Side-chain swaps in an antibody Fv against a Nocardia SPOR domain-containing protein

The target is a SPOR domain-containing protein from Nocardia: MIKGVLIAESLVAGAKIEAIPLTLTGVYRVAVTDAADYQPPVWTIMYFDADDANADTLAERFADQLDAPGWYVDMHNDTTVYVVFPGKVFRYAIGDPAGRAEAVAYATGVAGVPDTQLWGEGNTPDPALT

The starting Fv, numbered sequentially along each chain: VH: QVQLQESGPGLVKPSETLSLTCTVSGFSISGNYWHWVRQAPGKGLEWLGVIDTSGIIEYNTPFTSRLTISVDTSKNQFSLKLSSVTAADTAVYYCARLVGGAFDHWGQGTLVTVSS VL: EIVLTQSPDFQSVTPKEKVTITCRASQSVHRGLHWYQQKPDQSPKLLIKHVAYLESGIPSRFSGSGSGTDFTLTINSLEAEDAATYYCQQQHGYRSTFGQGTKLEIK

Structure prediction before any mutation:
């Protein structure tokens, strides 16, 4: 079971993710206090489940549809973390500090993700704000 | 207050190795991407390569056979070596930090002249 | 490799005029296009990141626009201190490229 977090505002205009079943487990519309100048102040945060069999295809689809700068999708199962940036997918084992560190360096150094918006360690998606 | 400072010999003989060090102060070298960029007199900016402390190293294609970039975390420094230099390697050499896909901090630059 | 091509290479400009400089990428860089100013004997200075976001302390007469492959830097009312060379830059994965530069001189 893949569990992931998608911010709707992170997708390019005209983005399409079709024929891959996603089960929404929560949708939160939040005013974001740490939004960068290039990010909107209100986000639609969607938590989703997906079949493990679709993990690689889903990650590649997100990599093709994510806008830049400042965005990523994180998702995980019991063994693997996927962190997806525009045109780039990182895969590392849960609890791997070296794998996480490289993805974090890419997030801030290349993708323009503010360091206050990084994903949590391990299996858990980022919590909703308050 | 991130500061970057290039250091090394300003004159190098043809066929020898150009060697420069960038000292980073006010910030840890770990967790960032560090770049070398050069500029020949009257010419544009030329990207040379990148290093980080996790083992990522990439070089611009024309330099892959001559360029070595290294990092010394204990000294908070990273370095450039360019072998078999010619007059075409005369340039101002800059070190720079990449954040958000852009170079937000640059060293002051150091002129290296390749001459007999 | 993503090639950035600037236009023009050189422009002689009059104070108070509007100046535009273009940068074209060989493939889409989304909004990952940045602009630098370099005055003689100085390091490049980041002016605008991510197409349109001015760095702190940069005058509001500078602006940027575009997305995908075509980008423009605009100086709305040129001042004498804006005489410099301007570069666009992008980052693709771990690799960076610069445009060839546009030199502005004051008449």
């Amino acid at each position: 079971m893949i569990k992931g977090v998608l911010i709707a505002e992170s997708l390019v205009a005209g983005a399409k993710i079709e024929a891959i079943p996603l089960t929404l487990t929560g949708v939160y519309r939040v005013a974001v206090t740490d939004a960068a100048d290039y990010q909107p102040p209100v986000w639609t945060i969607m938590y989703f489940d997906a079949d493990d069999a679709n993990a690689d295809t889903l990650a590649e689809r997100f990599a093709d549809q994510l806008d830049a700068p400042g965005w990523y999708v994180d998702m995980h199962n019991d063994t693997t973390v996927y962190v997806v940036f525009p045109g780039k997918v990182f895969r590392y084992a849960i609890g791997d500090p070296a794998g996480r560190a490289e993805a974090v360096a890419y997030a801030t150094g290349v993708a323009g993700v503010p360091d206050t918006q990084l994903w949590g360690e391990g299996n858990t998606p980022d919590p909703a704000l308050t | 207050q991130v500061q970057l400072q290039e250091s090394g010999p300003g004159l190098v003989k043809p066929s020898e190795t150009l060697s420069l060090t960038c000292t980073v102060s006010g910030f840890s070298i770990s967790g960032n991407y560090w770049h070398w960029v050069r500029q020949a007199p009257g010419k544009g900016l030329e990207w040379l390569g990148v290093i980080d402390t996790s083992g990522i190293i990439e070089y611009n294609t024309p330099f892959t056979s001559r360029l070595t970039i290294s990092v010394d975390t204990s000294k908070n420094q990273f370095s450039l070596k360019l072998s078999s230099v010619t007059a075409a390697d005369t340039a101002v050499y800059y070190c720079a930090r990449l954040v958000g896909g852009a170079f937000d901090h640059w060293g002051q630059g150091t002129l290296v002249t390749v001459s007999s | 490799e993503i090639v950035l091509t600037q236009s023009p290479d050189f422009q002689s400009v009059t104070p108070k005029e509007k100046v535009t400089i273009t940068c074209r990428a060989s493939q889409s860089v989304h909004r990952g296009l940045h602009w630098y100013q370099q005055k003689p004997d100085q390091s490049p200075k980041l002016l605008i990141k991510h197409v349109a976001y001015l760095e702190s302390g940069i005058p509001s007469r500078f602006s940027g626009s575009g997305s995908g492959t075509d980008f423009t830097l605009t100086i709305n009312s040129l001042e004498a201190e804006d005489a410099a060379t301007y570069y666009c830059q992008q980052q693709h994965g771990y690799r960076s490229t610069f445009g060839q530069g546009t030199k502005l001189e004051i008449k």

All structures and binding effects here, however plausible, are computed rather than measured.

The first step is light-chain Q91F, which appears highly detrimental to predicted binding. The glutamine, in CDR-L3, rests against target V110, and with phenylalanine the complex cannot be modelled reliably. A ring might seem a good partner for valine, but there is probably too little room.

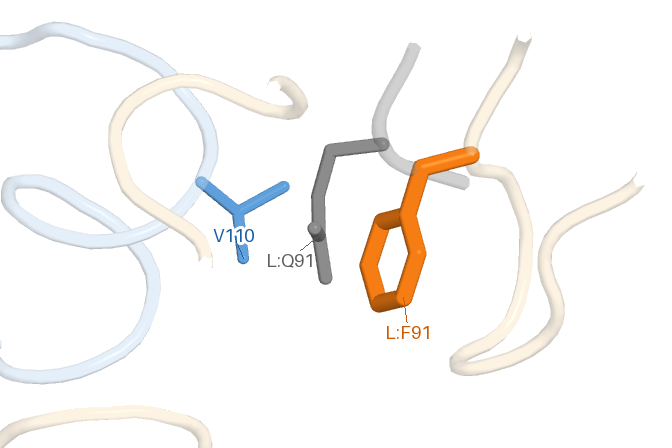
Light-chain Q91F beside target V110, with the old side chain gray, the new one orange and the target blue. Throughout, dashed lines are the polar contacts of just the one model drawn; the text counts only contacts that most of the models share.

With heavy-chain V99K, the modelled interaction is greatly reinforced. The valine in CDR-H3 only grazes target T108 and G109; lysine does the same and also just reaches D115. Attraction to that carboxylate may help, though so light a contact hardly explains so large a gain. This variant becomes the parent.

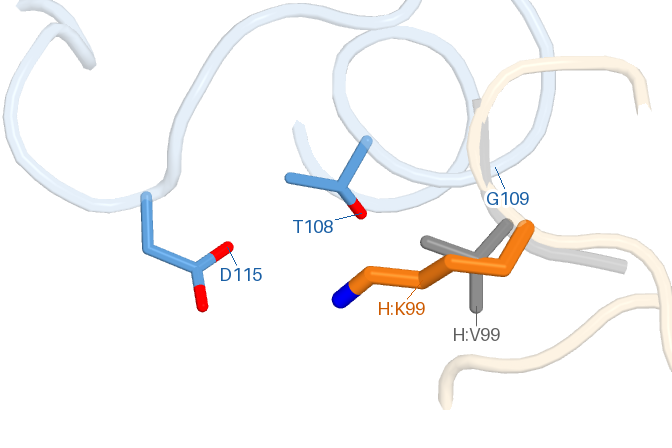
Heavy-chain V99K with target T108, G109 and D115.

Next door, heavy-chain G100T sharply reduces predicted engagement relative to the parent. The glycine makes backbone-to-backbone hydrogen bonds with target T108 and G109, and the threonine variant has no dependable pose. Branching so close to the main chain may distort the loop where it meets the target helix.

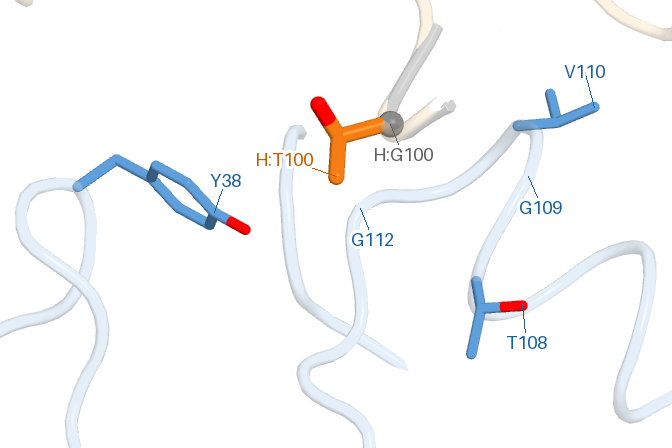
Heavy-chain G100T with target Y38, T108, G109, V110 and G112.

Heavy-chain G31Y with light-chain H50M appears very damaging to predicted binding. The CDR-H1 glycine brushes target A105, whereas tyrosine finds no lasting partner. In CDR-L2, methionine lies against target Y38 and P69 as histidine did. These contacts do not explain the loss, and neither swap can be singled out.

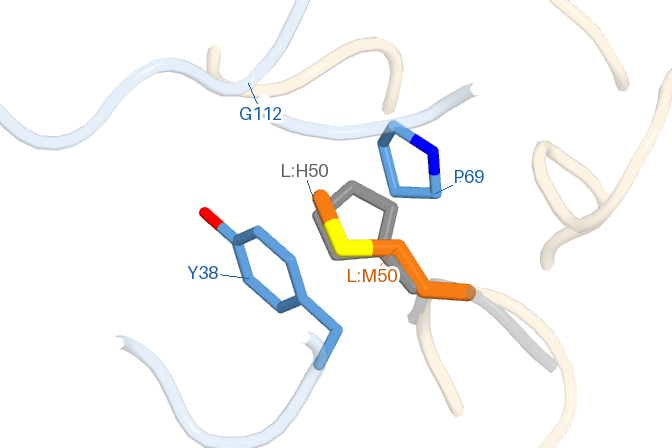
Light-chain H50M with target Y38, P69 and G112.

With heavy-chain I56V and A102Y together, the computed interaction is strengthened. Neither position, in CDR-H2 and CDR-H3 respectively, holds a steady target contact in parent or variant, but heavy-chain K99 now settles against target T108. That suggests an indirect effect on loop shape, from either swap or both. Both pass into the new parent.

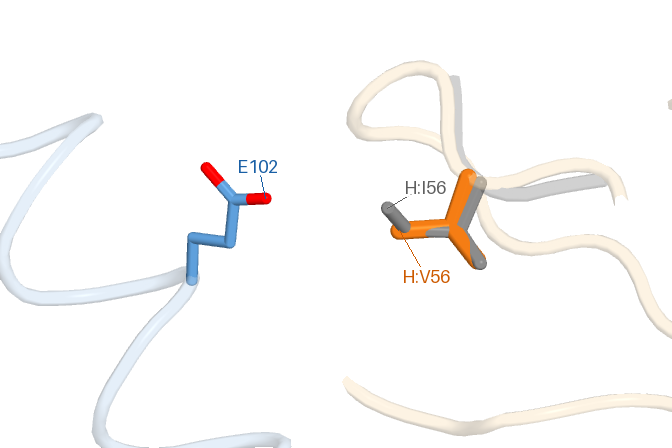
Heavy-chain I56V with target E102.

Heavy-chain L98T and K99T leave predicted engagement far below the parent's. Leucine covers target G109 and V110, while threonine only skims G109. At 99, lysine's packing and hydrogen bond with target T108 give way to glancing contacts with T108 and G109. Both replacements look too short, though their shares of the loss cannot be separated.

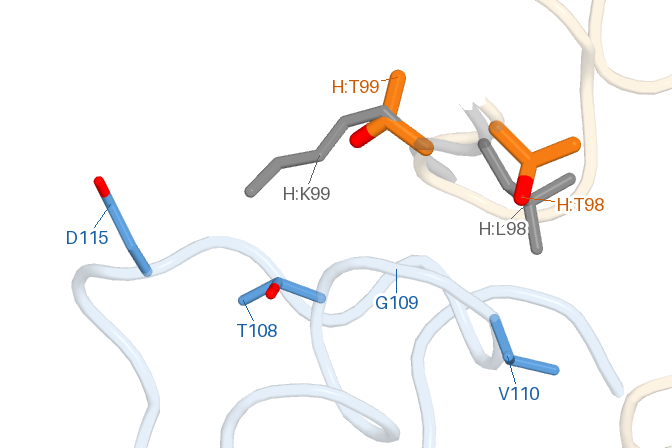
Heavy-chain L98T and K99T with target T108, G109, V110 and D115.

Heavy-chain G100E appears inconsequential for predicted binding. Glutamate keeps the main-chain hydrogen bonds to target T108 and G109 and adds packing against G112. Meanwhile, heavy-chain K99 loses its packing with target T108, and light-chain R31 its salt bridge to target D67. Gain and losses may cancel, and the parent keeps its glycine.

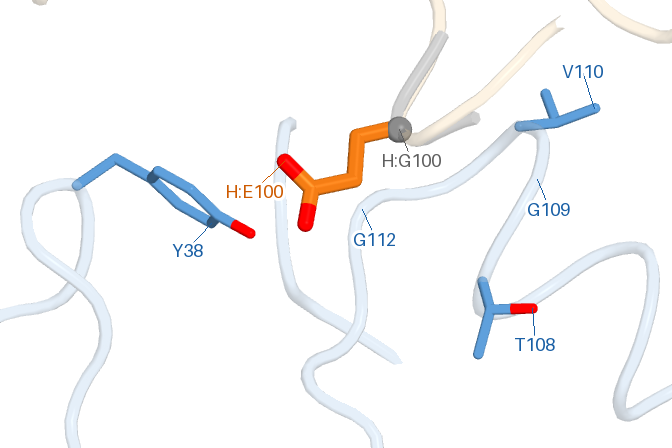
Heavy-chain G100E with target Y38, T108, G109, V110 and G112.

With light-chain R31Y, the modelled interaction is undermined. Both residues hydrogen-bond to target A68 through the CDR-L1 backbone, but arginine also pairs with D67 and leans on P69, while tyrosine merely lies against D67. A neutral ring is presumably a poor substitute for a positive charge beside that aspartate.

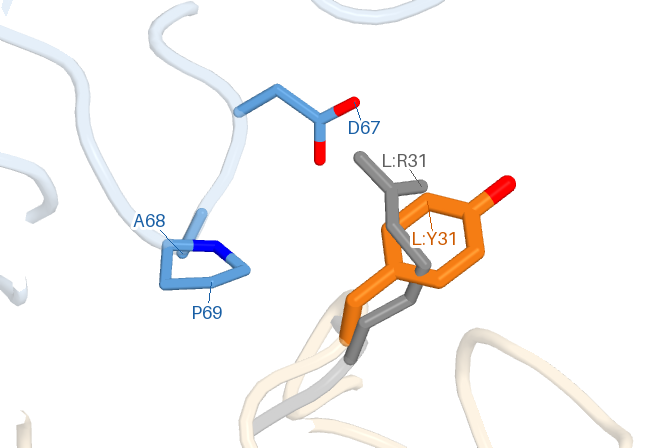
Light-chain R31Y with target D67, A68 and P69.

Combining heavy-chain L98F with light-chain Y53L greatly lowers predicted engagement. In the parent, the leucine sits on target G109 and V110, and the CDR-L2 tyrosine lies along target D37 and Y38, hydrogen-bonding to the D37 backbone. The variant cannot be placed with confidence. Crowding by the phenylalanine, loss of the tyrosine's ring and hydroxyl, or both could be responsible.

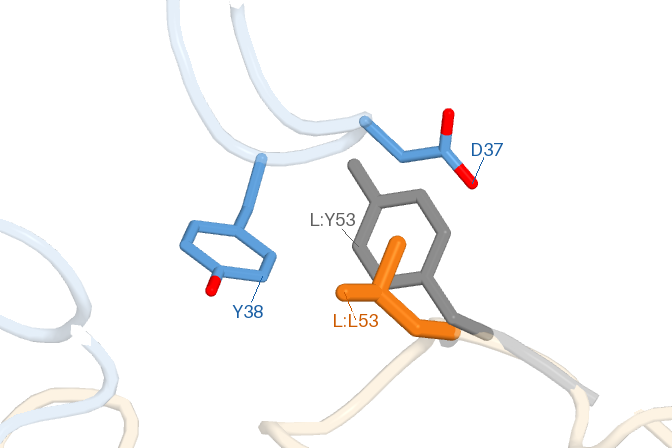
Light-chain Y53L, laid onto the parent's pose, with target D37 and Y38.

Light-chain Y94F appears detrimental to predicted binding. This CDR-L3 tyrosine touches target K88 and Y106, and phenylalanine retains only Y106. The salt bridge from light-chain R31 to target D67 also disappears. The hydroxyl is the only chemical difference, so it probably helps seat the light chain.

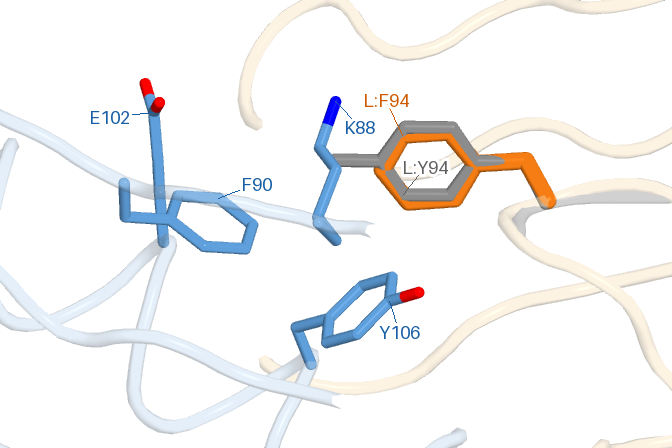
Light-chain Y94F with target K88, F90, E102 and Y106.

With heavy-chain G100R, the computed interaction is severely weakened. Like glutamate, arginine preserves glycine's backbone bonds to target T108 and G109, reaches G112, and costs heavy-chain K99 its packing against T108. The contacts do not explain why it fares so much worse; its length or positive charge may matter.

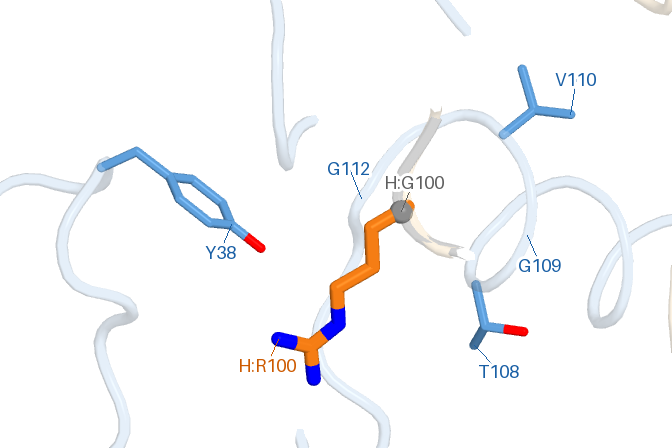
Heavy-chain G100R with target Y38, T108, G109, V110 and G112.

Heavy-chain G31L puts predicted engagement far below that of the parent. Glycine's faint touch on target A105 goes, leucine makes no stable contact in return, and heavy-chain K99 again stops packing against target T108. CDR-H1 may depend on glycine's small size or backbone freedom here.

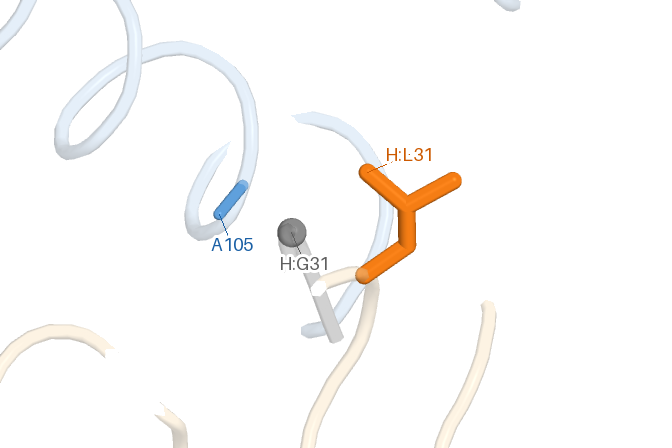
Heavy-chain G31L with target A105.

Light-chain Q91W appears strongly unfavorable for predicted binding. Where glutamine fits against target V110, tryptophan leaves no trustworthy pose. Two aromatics have now behaved alike, which supports the idea of a cramped site.

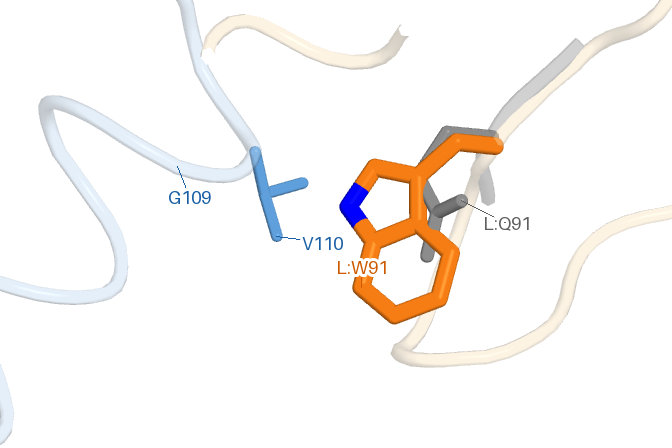
Light-chain Q91W, laid onto the parent's pose, with target G109 and V110.

Due to light-chain G32V, the modelled interaction is reinforced. This CDR-L1 glycine has no consistent target contact, whereas valine nestles against target A68 and P69. A compact nonpolar side chain suits alanine and proline, and probably fills a gap beside them. The swap joins the parent.

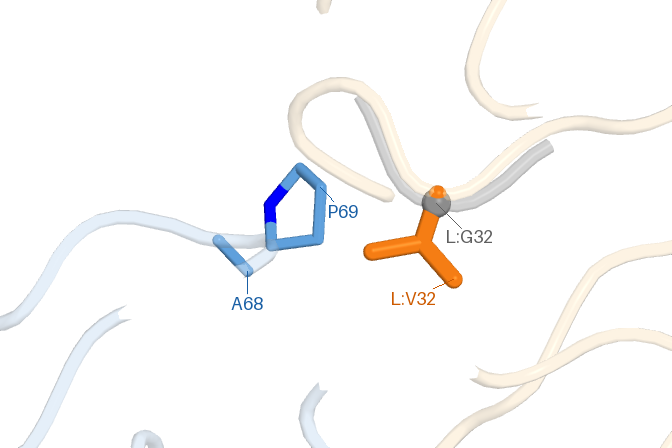
Light-chain G32V with target A68 and P69.

Heavy-chain K99R with G101E cuts predicted engagement steeply. In the parent, the lysine rests on target T108 and the glycine shares a backbone hydrogen bond with target G109; the variant yields no reliable pose. Arginine is the more conservative change, so I suspect the glutamate lacks room, but neither swap is tested alone.

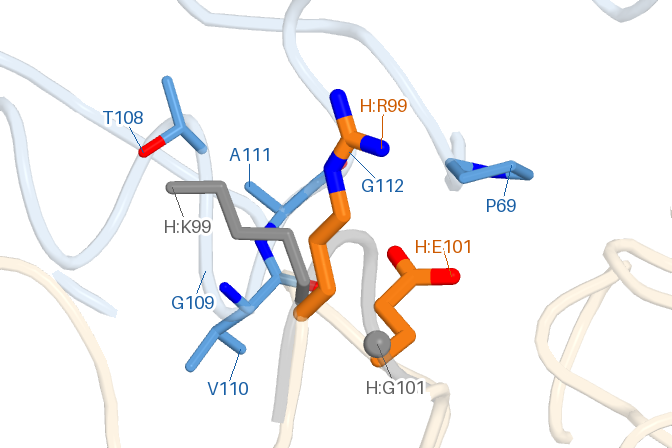
Heavy-chain K99R and G101E, laid onto the parent's pose, with target P69 and T108 through G112.

Heavy-chain G31L, now on the parent carrying light-chain V32, again appears highly detrimental to predicted binding. As before, the slight contact with target A105 is lost and nothing replaces it. The same result in two backgrounds suggests a local preference for glycine.

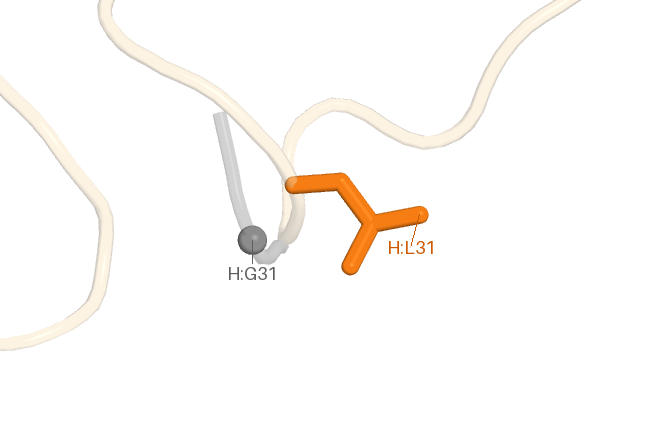
Close-up of heavy-chain G31L.

The best design overall carries heavy-chain I56V, V99K and A102Y with light-chain G32V. Its interface is modelled with confidence, and it is predicted to bind far better than the start.

Its sequence: VH: QVQLQESGPGLVKPSETLSLTCTVSGFSISGNYWHWVRQAPGKGLEWLGVIDTSGVIEYNTPFTSRLTISVDTSKNQFSLKLSSVTAADTAVYYCARLKGGYFDHWGQGTLVTVSS VL: EIVLTQSPDFQSVTPKEKVTITCRASQSVHRVLHWYQQKPDQSPKLLIKHVAYLESGIPSRFSGSGSGTDFTLTINSLEAEDAATYYCQQQHGYRSTFGQGTKLEIK

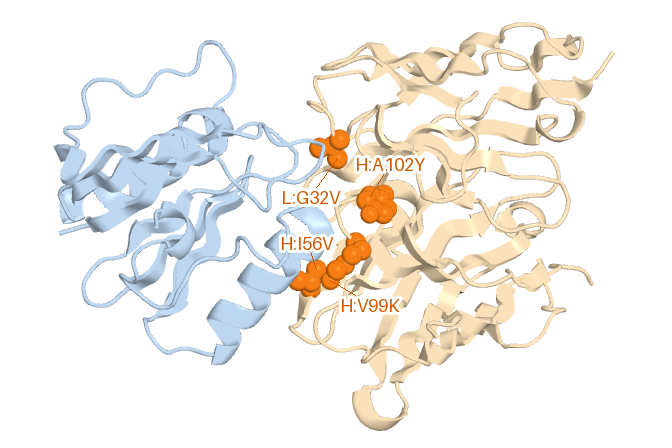
The final complex, with the target pale blue, the Fv pale orange and the side chains that differ from the start as orange spheres.

The predictions favor a binder that fits closely against the target's helical surface from E102 to V110. Heavy-chain Y33 spreads its ring over target A105, Y106, G109 and V110 and hydrogen-bonds to the Y106 backbone, while heavy-chain S54 meets target E102. In CDR-H3, the favored arrangement is leucine at 98 against target G109 and V110, a long lysine at 99 beside T108, and glycines at 100 and 101 bonding through the main chain. Glutamate is tolerated at 100, without benefit. The light chain completes this patch with glutamine at 91 against target V110 and tyrosine at 94, hydroxyl included, against target K88 and Y106.

On the target's loops, the models favor light-chain H30 and a positive R31 at target D67 and A68, a small hydrophobe at light-chain 32 against target A68 and P69, and the rings of light-chain H50 and Y53 across target D37, Y38 and P69, although those two are changed only in paired swaps. They argue against aromatics at light-chain 91, tyrosine at light-chain 31, bulk at heavy-chain 31, threonine or arginine at heavy-chain 100, and shortening heavy-chain 98 and 99 together.